The nanobody covered one face of a Clavicipitaceae thioredoxin, comprising the N-terminal segment and the glutamate-bearing helix that follows it.

Target sequence: MAGSMTQIESVEEFDTLLRKSQNLVADFTSGWCKPCGFITPKYNALAQQYSNVKFVVVNVDKNPVLSRRYDVKELPTFLLFRRSRKVDVCYGLDEDALETKVKKLASKTN

Starting nanobody, numbered sequentially rather than by an antibody scheme: DVQLQASGGGSVQAGGSLRLSCVASQNVSDFVALGWYRQVPGSQRERVALIVSDKITYAGSVEGRFTISRDNAKNSIYLQMNNLKPEDSAVYYCRAVDNWQYWGQGTQVTVSS

All structures and effects on binding described here were computed, not measured. Each variant was compared with its parent, the best design at that point, beginning with the starting nanobody.

## Variant 1

R95K+Q101H scored far below the parent, and no reliable pose was predicted. In the parent's CDR3, Arg95 formed a salt bridge with target Glu13 and hydrogen-bonded to the Gln7 backbone, while Gln101 bonded along the target's N-terminal segment. Lysine retained the charge but may not have bridged both of arginine's partners.

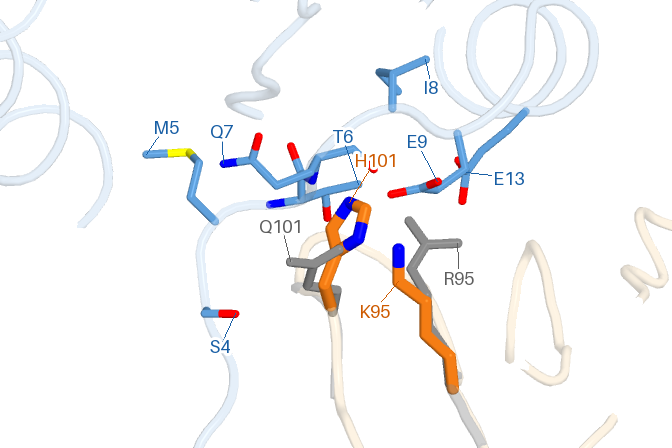
Q101H+R95K overlaid on the parent's pose near target Gln7 and Glu13, with old side chains gray, new ones orange and target residues blue. These views use one predicted model apiece and draw its polar contacts as dashes; some don't hold up in repeat predictions, and the text doesn't count them.

## Variant 2

N99S+W100M also fell far below the parent and gave no dependable pose. Binder Asn99 had only grazed the target, whereas Trp100 lay against target Gly3 to Met5, Ala47 and Gln48. Neither change was tested alone, so the cause remained open.

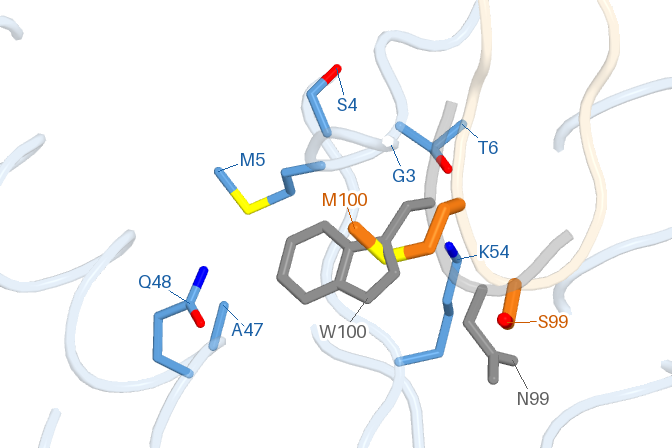
W100M+N99S beside target Gly3 to Thr6 and Lys54.

## Variant 3

With A33R+R95Q, the score dropped far below the parent's and the placement became uncertain. Glutamine could not form Arg95's salt bridge to target Glu13. An arginine replacing CDR1 Ala33, which touched that same glutamate, may have been too bulky to compensate.

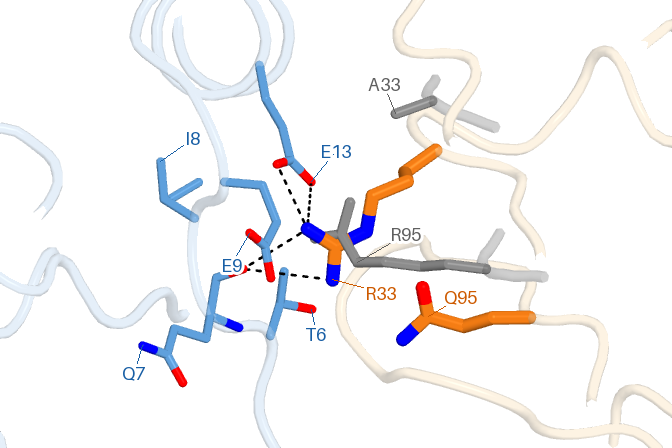
A33R+R95Q near target Glu9 and Glu13.

## Variant 4

V32I+S53L+R95Y+D98Y scored far below the parent, without a credible complex. Binder Val32 had rested on target Thr16, Leu17 and Lys20, while Ser53 and Asp98 were peripheral. Losing Arg95's charge beside target Glu13 was one plausible cause.

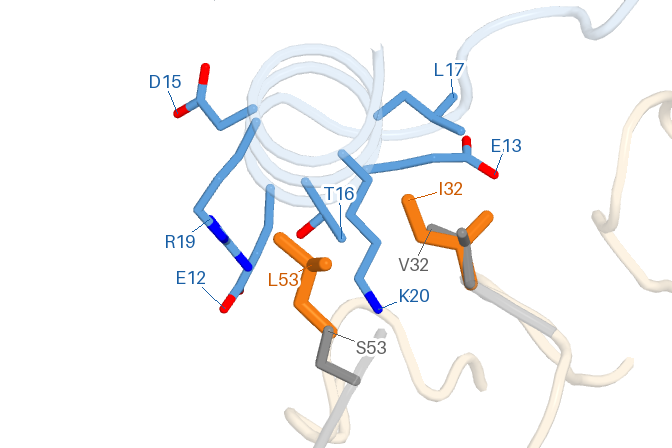
V32I+S53L superimposed on the parent's pose near target Thr16, Leu17 and Lys20.

## Variant 5

A33P+R95H+D98G+Y102F ended far below the parent, again with an unresolved pose. Histidine, shorter than arginine and mostly neutral, was probably a poor partner for target Glu13. The effects of the other changes, including removal of Tyr102's hydroxyl near target Ala2 and Gly3, could not be separated.

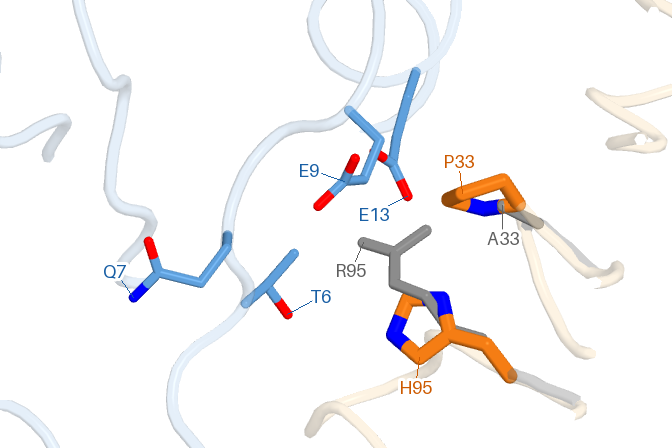
R95H+A33P laid onto the parent's pose near target Gln7, Glu9 and Glu13.

## Variant 6

V32I+V52T+W100F+Q101E scored far below the parent and could not be placed reliably. CDR2 Val52 had contacted target Glu12, Glu13 and Thr16, and threonine made that position more polar. Glutamate at binder position 101 lacked the amide that had probably donated hydrogen bonds to the target backbone.

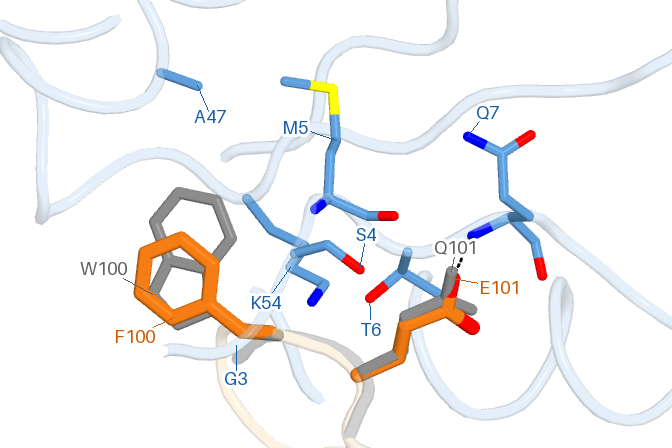
Q101E+W100F beside target Gly3 to Gln7.

## Variant 7

V32I+V52T+W100G+Q101E likewise landed far below the parent, with no trustworthy pose. It differed from variant 6 only in having no side chain at binder position 100, so the shared changes may have contributed to both results.

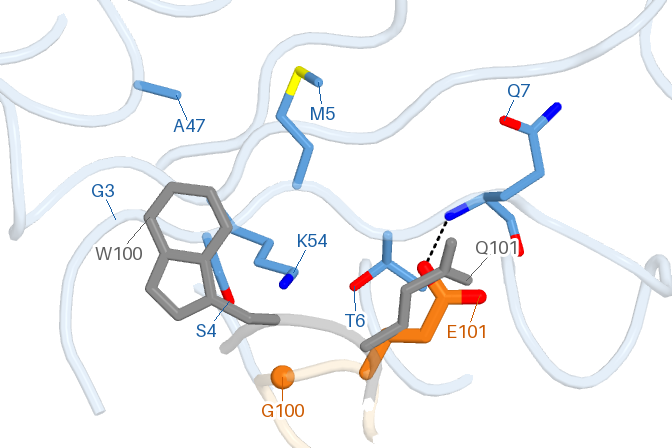
Q101E+W100G with target Gly3 to Gln7 and Ala47.

## Variant 8

For V32E+V97N, the score was far below the parent's and the pose was undetermined. Binder Val32 lay on target Leu17, and Val97 lightly touched it. Polar replacements probably suited this greasy spot poorly, particularly a negative charge not far from target Glu13.

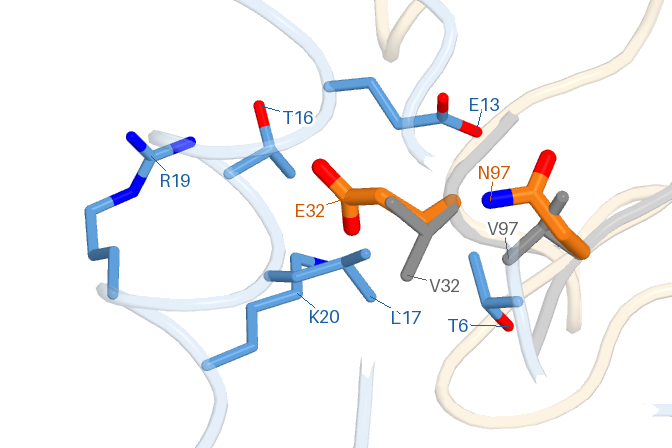
V32E+V97N overlaid on the parent's pose near target Glu13, Leu17 and Lys20.

## Variant 9

V32I+A33I+V97D+Y102S scored far below the parent and yielded no firm placement. The isoleucines added bulk where CDR1 met the target helix, and binder Asp97 would have brought a like charge near target Glu13. Crowding or repulsion could have been responsible, as could loss of the ring at binder position 102.

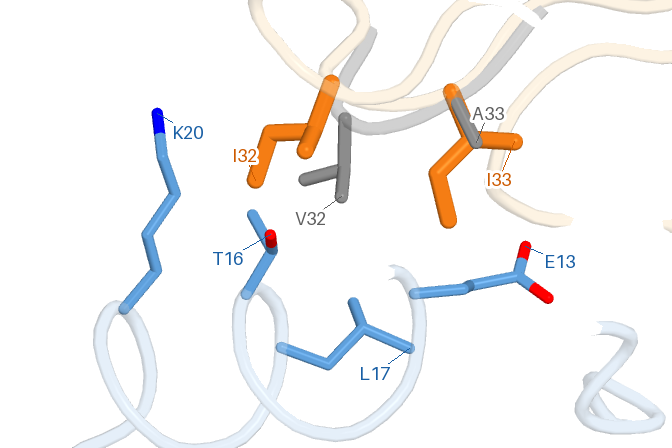
A33I+V32I superimposed on the parent's pose beside target Glu13, Thr16 and Leu17.

## Variant 10

K55H+W100L came out far below the parent, with an uncertain pose. CDR2 Lys55 had formed a salt bridge with target Glu12, which histidine was unlikely to sustain. Leucine also offered less surface than Trp100 to the target's N-terminal segment.

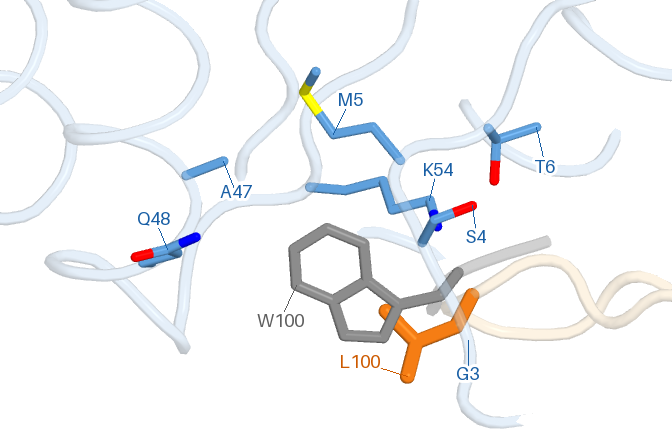
W100L near target Gly3 to Met5, Ala47 and Gln48.

## Variant 11

D30E+L50Q+S53G+Y102W scored above the parent and replaced it. Binder Leu50 had only brushed target Ser10, whereas Gln50 hydrogen-bonded to both Ser10 and Glu13, suggesting that an amide suited this polar patch. Binder Trp102 covered target Ala2 and Gly3 as tyrosine had, and Gln101 gained a hydrogen bond to target Ser4. Binder Glu30 and Gly53 made no stable contact.

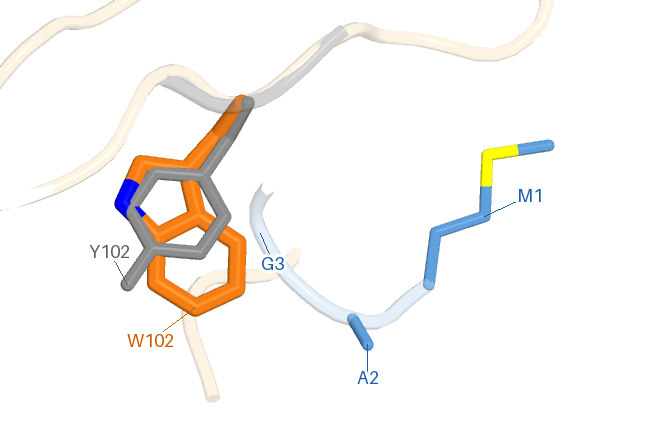
Y102W beside target Met1, Ala2 and Gly3.

## Variant 12

V32I+V52M scored far below the new parent. Binder Ile32 touched target Leu17 and Lys20 instead of Thr16 and Leu17, while Met52 kept valine's partners. Binder Gln50 lost its hydrogen bonds, and Ala33 lost contact with target Glu13, suggesting that the larger side chains disturbed the fit against the helix.

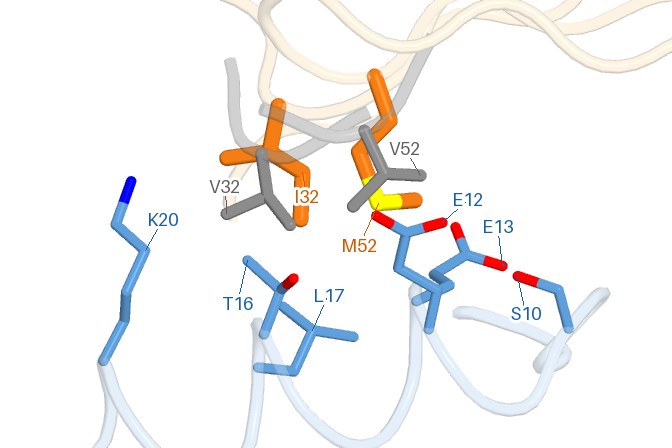
V52M+V32I against target Glu12, Glu13, Thr16 and Leu17.

## Variant 13

V97S+W100M scored above the parent and was carried forward. Binder Ser97 hydrogen-bonded to target Glu13, which valine's side chain could not do, although Gln50 lost its bond to that residue. Met100 gave up tryptophan's contacts with target Met5 and Gln48, but the binder backbone at positions 98 to 100 now bonded to target Thr6. The smaller side chain may have let CDR3 settle closer. W100M had also appeared in variant 2, so its effect apparently depended on context, or N99S was the liability there.

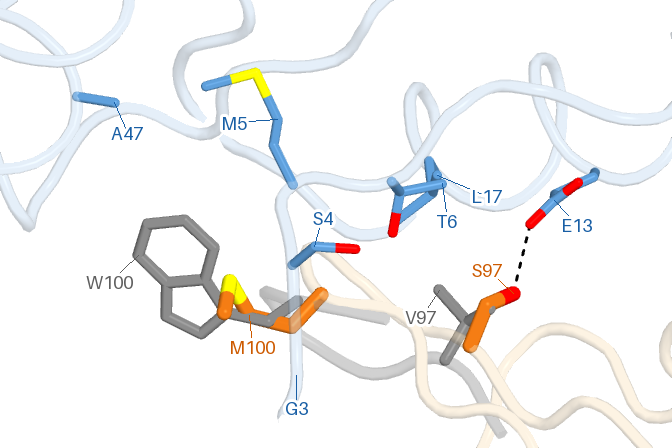
W100M+V97S near target Ser4, Thr6 and Glu13.

## Variant 14

V52P+R95K+S97N+N99H fell far below the parent, and no convincing pose emerged. It altered both CDR3 side chains bonded to target Glu13 and put a rigid proline against the helix. As in every earlier replacement of Arg95, accompanying changes prevented a firm attribution.

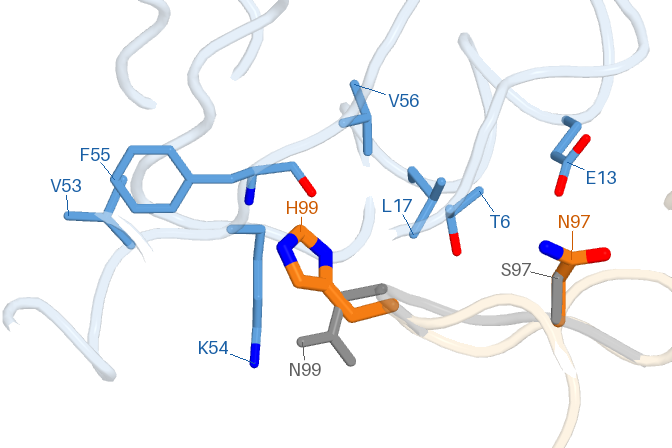
N99H+S97N laid onto the parent's pose near target Thr6, Glu13 and Lys54.

## Variant 15

With V32L+A33H, the score was far below the parent's. Binder Leu32 kept target Thr16 and Leu17 but lost Glu13, which His33 still touched. More distant hydrogen bonds also disappeared, from binder Asn99 to the target Thr6 backbone and from Gln101 to the Gln7 backbone. Added CDR1 bulk probably shifted the whole nanobody.

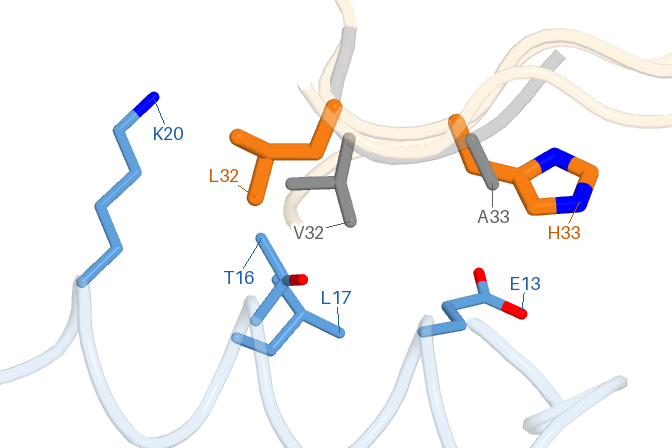
V32L+A33H beside target Glu13, Thr16 and Leu17.

## Variant 16

N99Y+M100L scored above the parent and became the next one. Binder Tyr99 kept asparagine's backbone pairing with target Thr6 and its contact with Lys54. It also reached target Leu17 and Ser21, packing against them and hydrogen-bonding to their backbone, as a long ring tipped with a hydroxyl can. Leu100 reproduced methionine's contacts, and binder Asp1 and Val2 engaged target Met1. Tyrosine seemed the likelier contributor, though it was not tested alone.

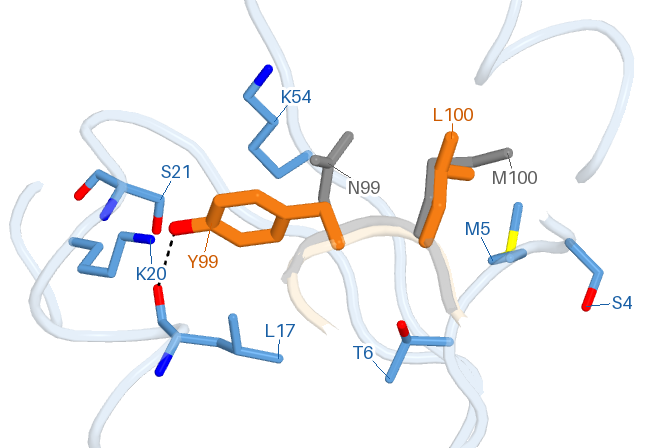
N99Y+M100L near target Thr6, Leu17, Ser21 and Lys54.

## Variant 17

S97N+Y99T scored below the parent. Binder Asn97 preserved the hydrogen bond to target Glu13, and Thr99 still paired with target Thr6. Threonine, however, no longer reached target Leu17 and Ser21, a loss that probably outweighed the restored bond from binder Gln50 to target Glu13.

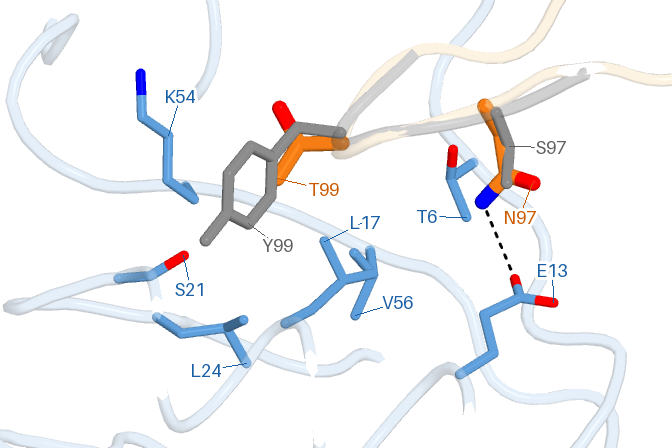
Y99T+S97N with target Thr6, Glu13, Leu17 and Ser21.

## Variant 18

Y99N+Q101E also finished below the parent. Binder Glu101 retained glutamine's hydrogen bonds in the model, whereas Asn99 lost target Leu17 and Ser21 and the backbone-to-backbone pairing with Thr6. This again pointed to the value of tyrosine, although the added charge may also have mattered.

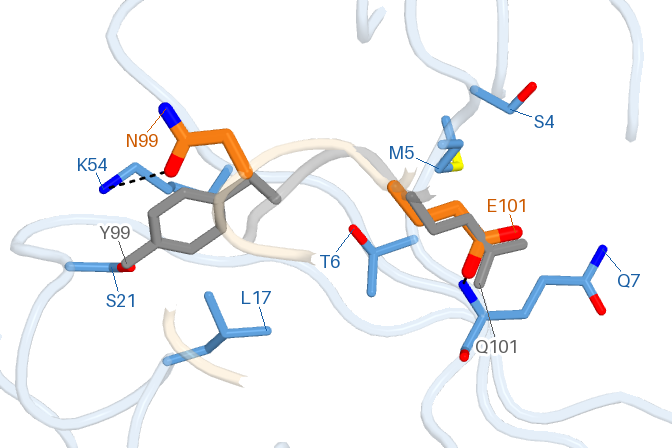
Y99N+Q101E near target Ser4, Thr6, Leu17 and Ser21.

## What the predictions favored

Variant 16 was the best design overall, scoring far above the start with a confidently predicted interface. It carried D30E+L50Q+S53G+V97S+N99Y+W100L+Y102W.

Final sequence: DVQLQASGGGSVQAGGSLRLSCVASQNVSEFVALGWYRQVPGSQRERVAQIVGDKITYAGSVEGRFTISRDNAKNSIYLQMNNLKPEDSAVYYCRASDYLQWWGQGTQVTVSS

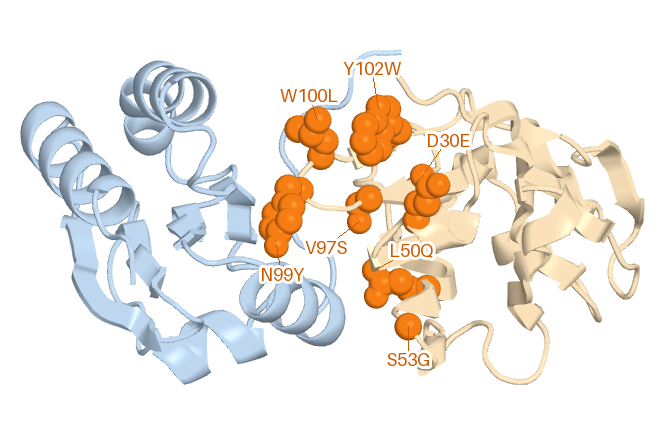
The final complex, with the target pale blue, the binder pale orange and side chains that differ from the start shown as orange spheres.

On the target's acidic helix, the predictions favored positive charges and hydrogen-bond donors: binder Arg95 and Ser97 for Glu13, Lys55 for Glu12, and Gln50 for neighboring Ser10. Compact residues at binder positions 32, 33 and 52 suited the close fit against that helix.

Along the target's N-terminal segment, they favored CDR3 backbone bonding to Ser4 and Thr6, with binder Gln101 also reaching Gln7 and Trp102 covering Gly3. Binder position 99 was best served by a tyrosine extending to target Leu17 and Ser21, while leucine or methionine sufficed at position 100 in the later designs.

Because changes were always combined, these preferences remained inferences. The predictions argued against replacing binder Arg95 or Lys55, shortening Tyr99, placing acidic side chains near target Glu13, and adding bulk at binder positions 32, 33 and 52.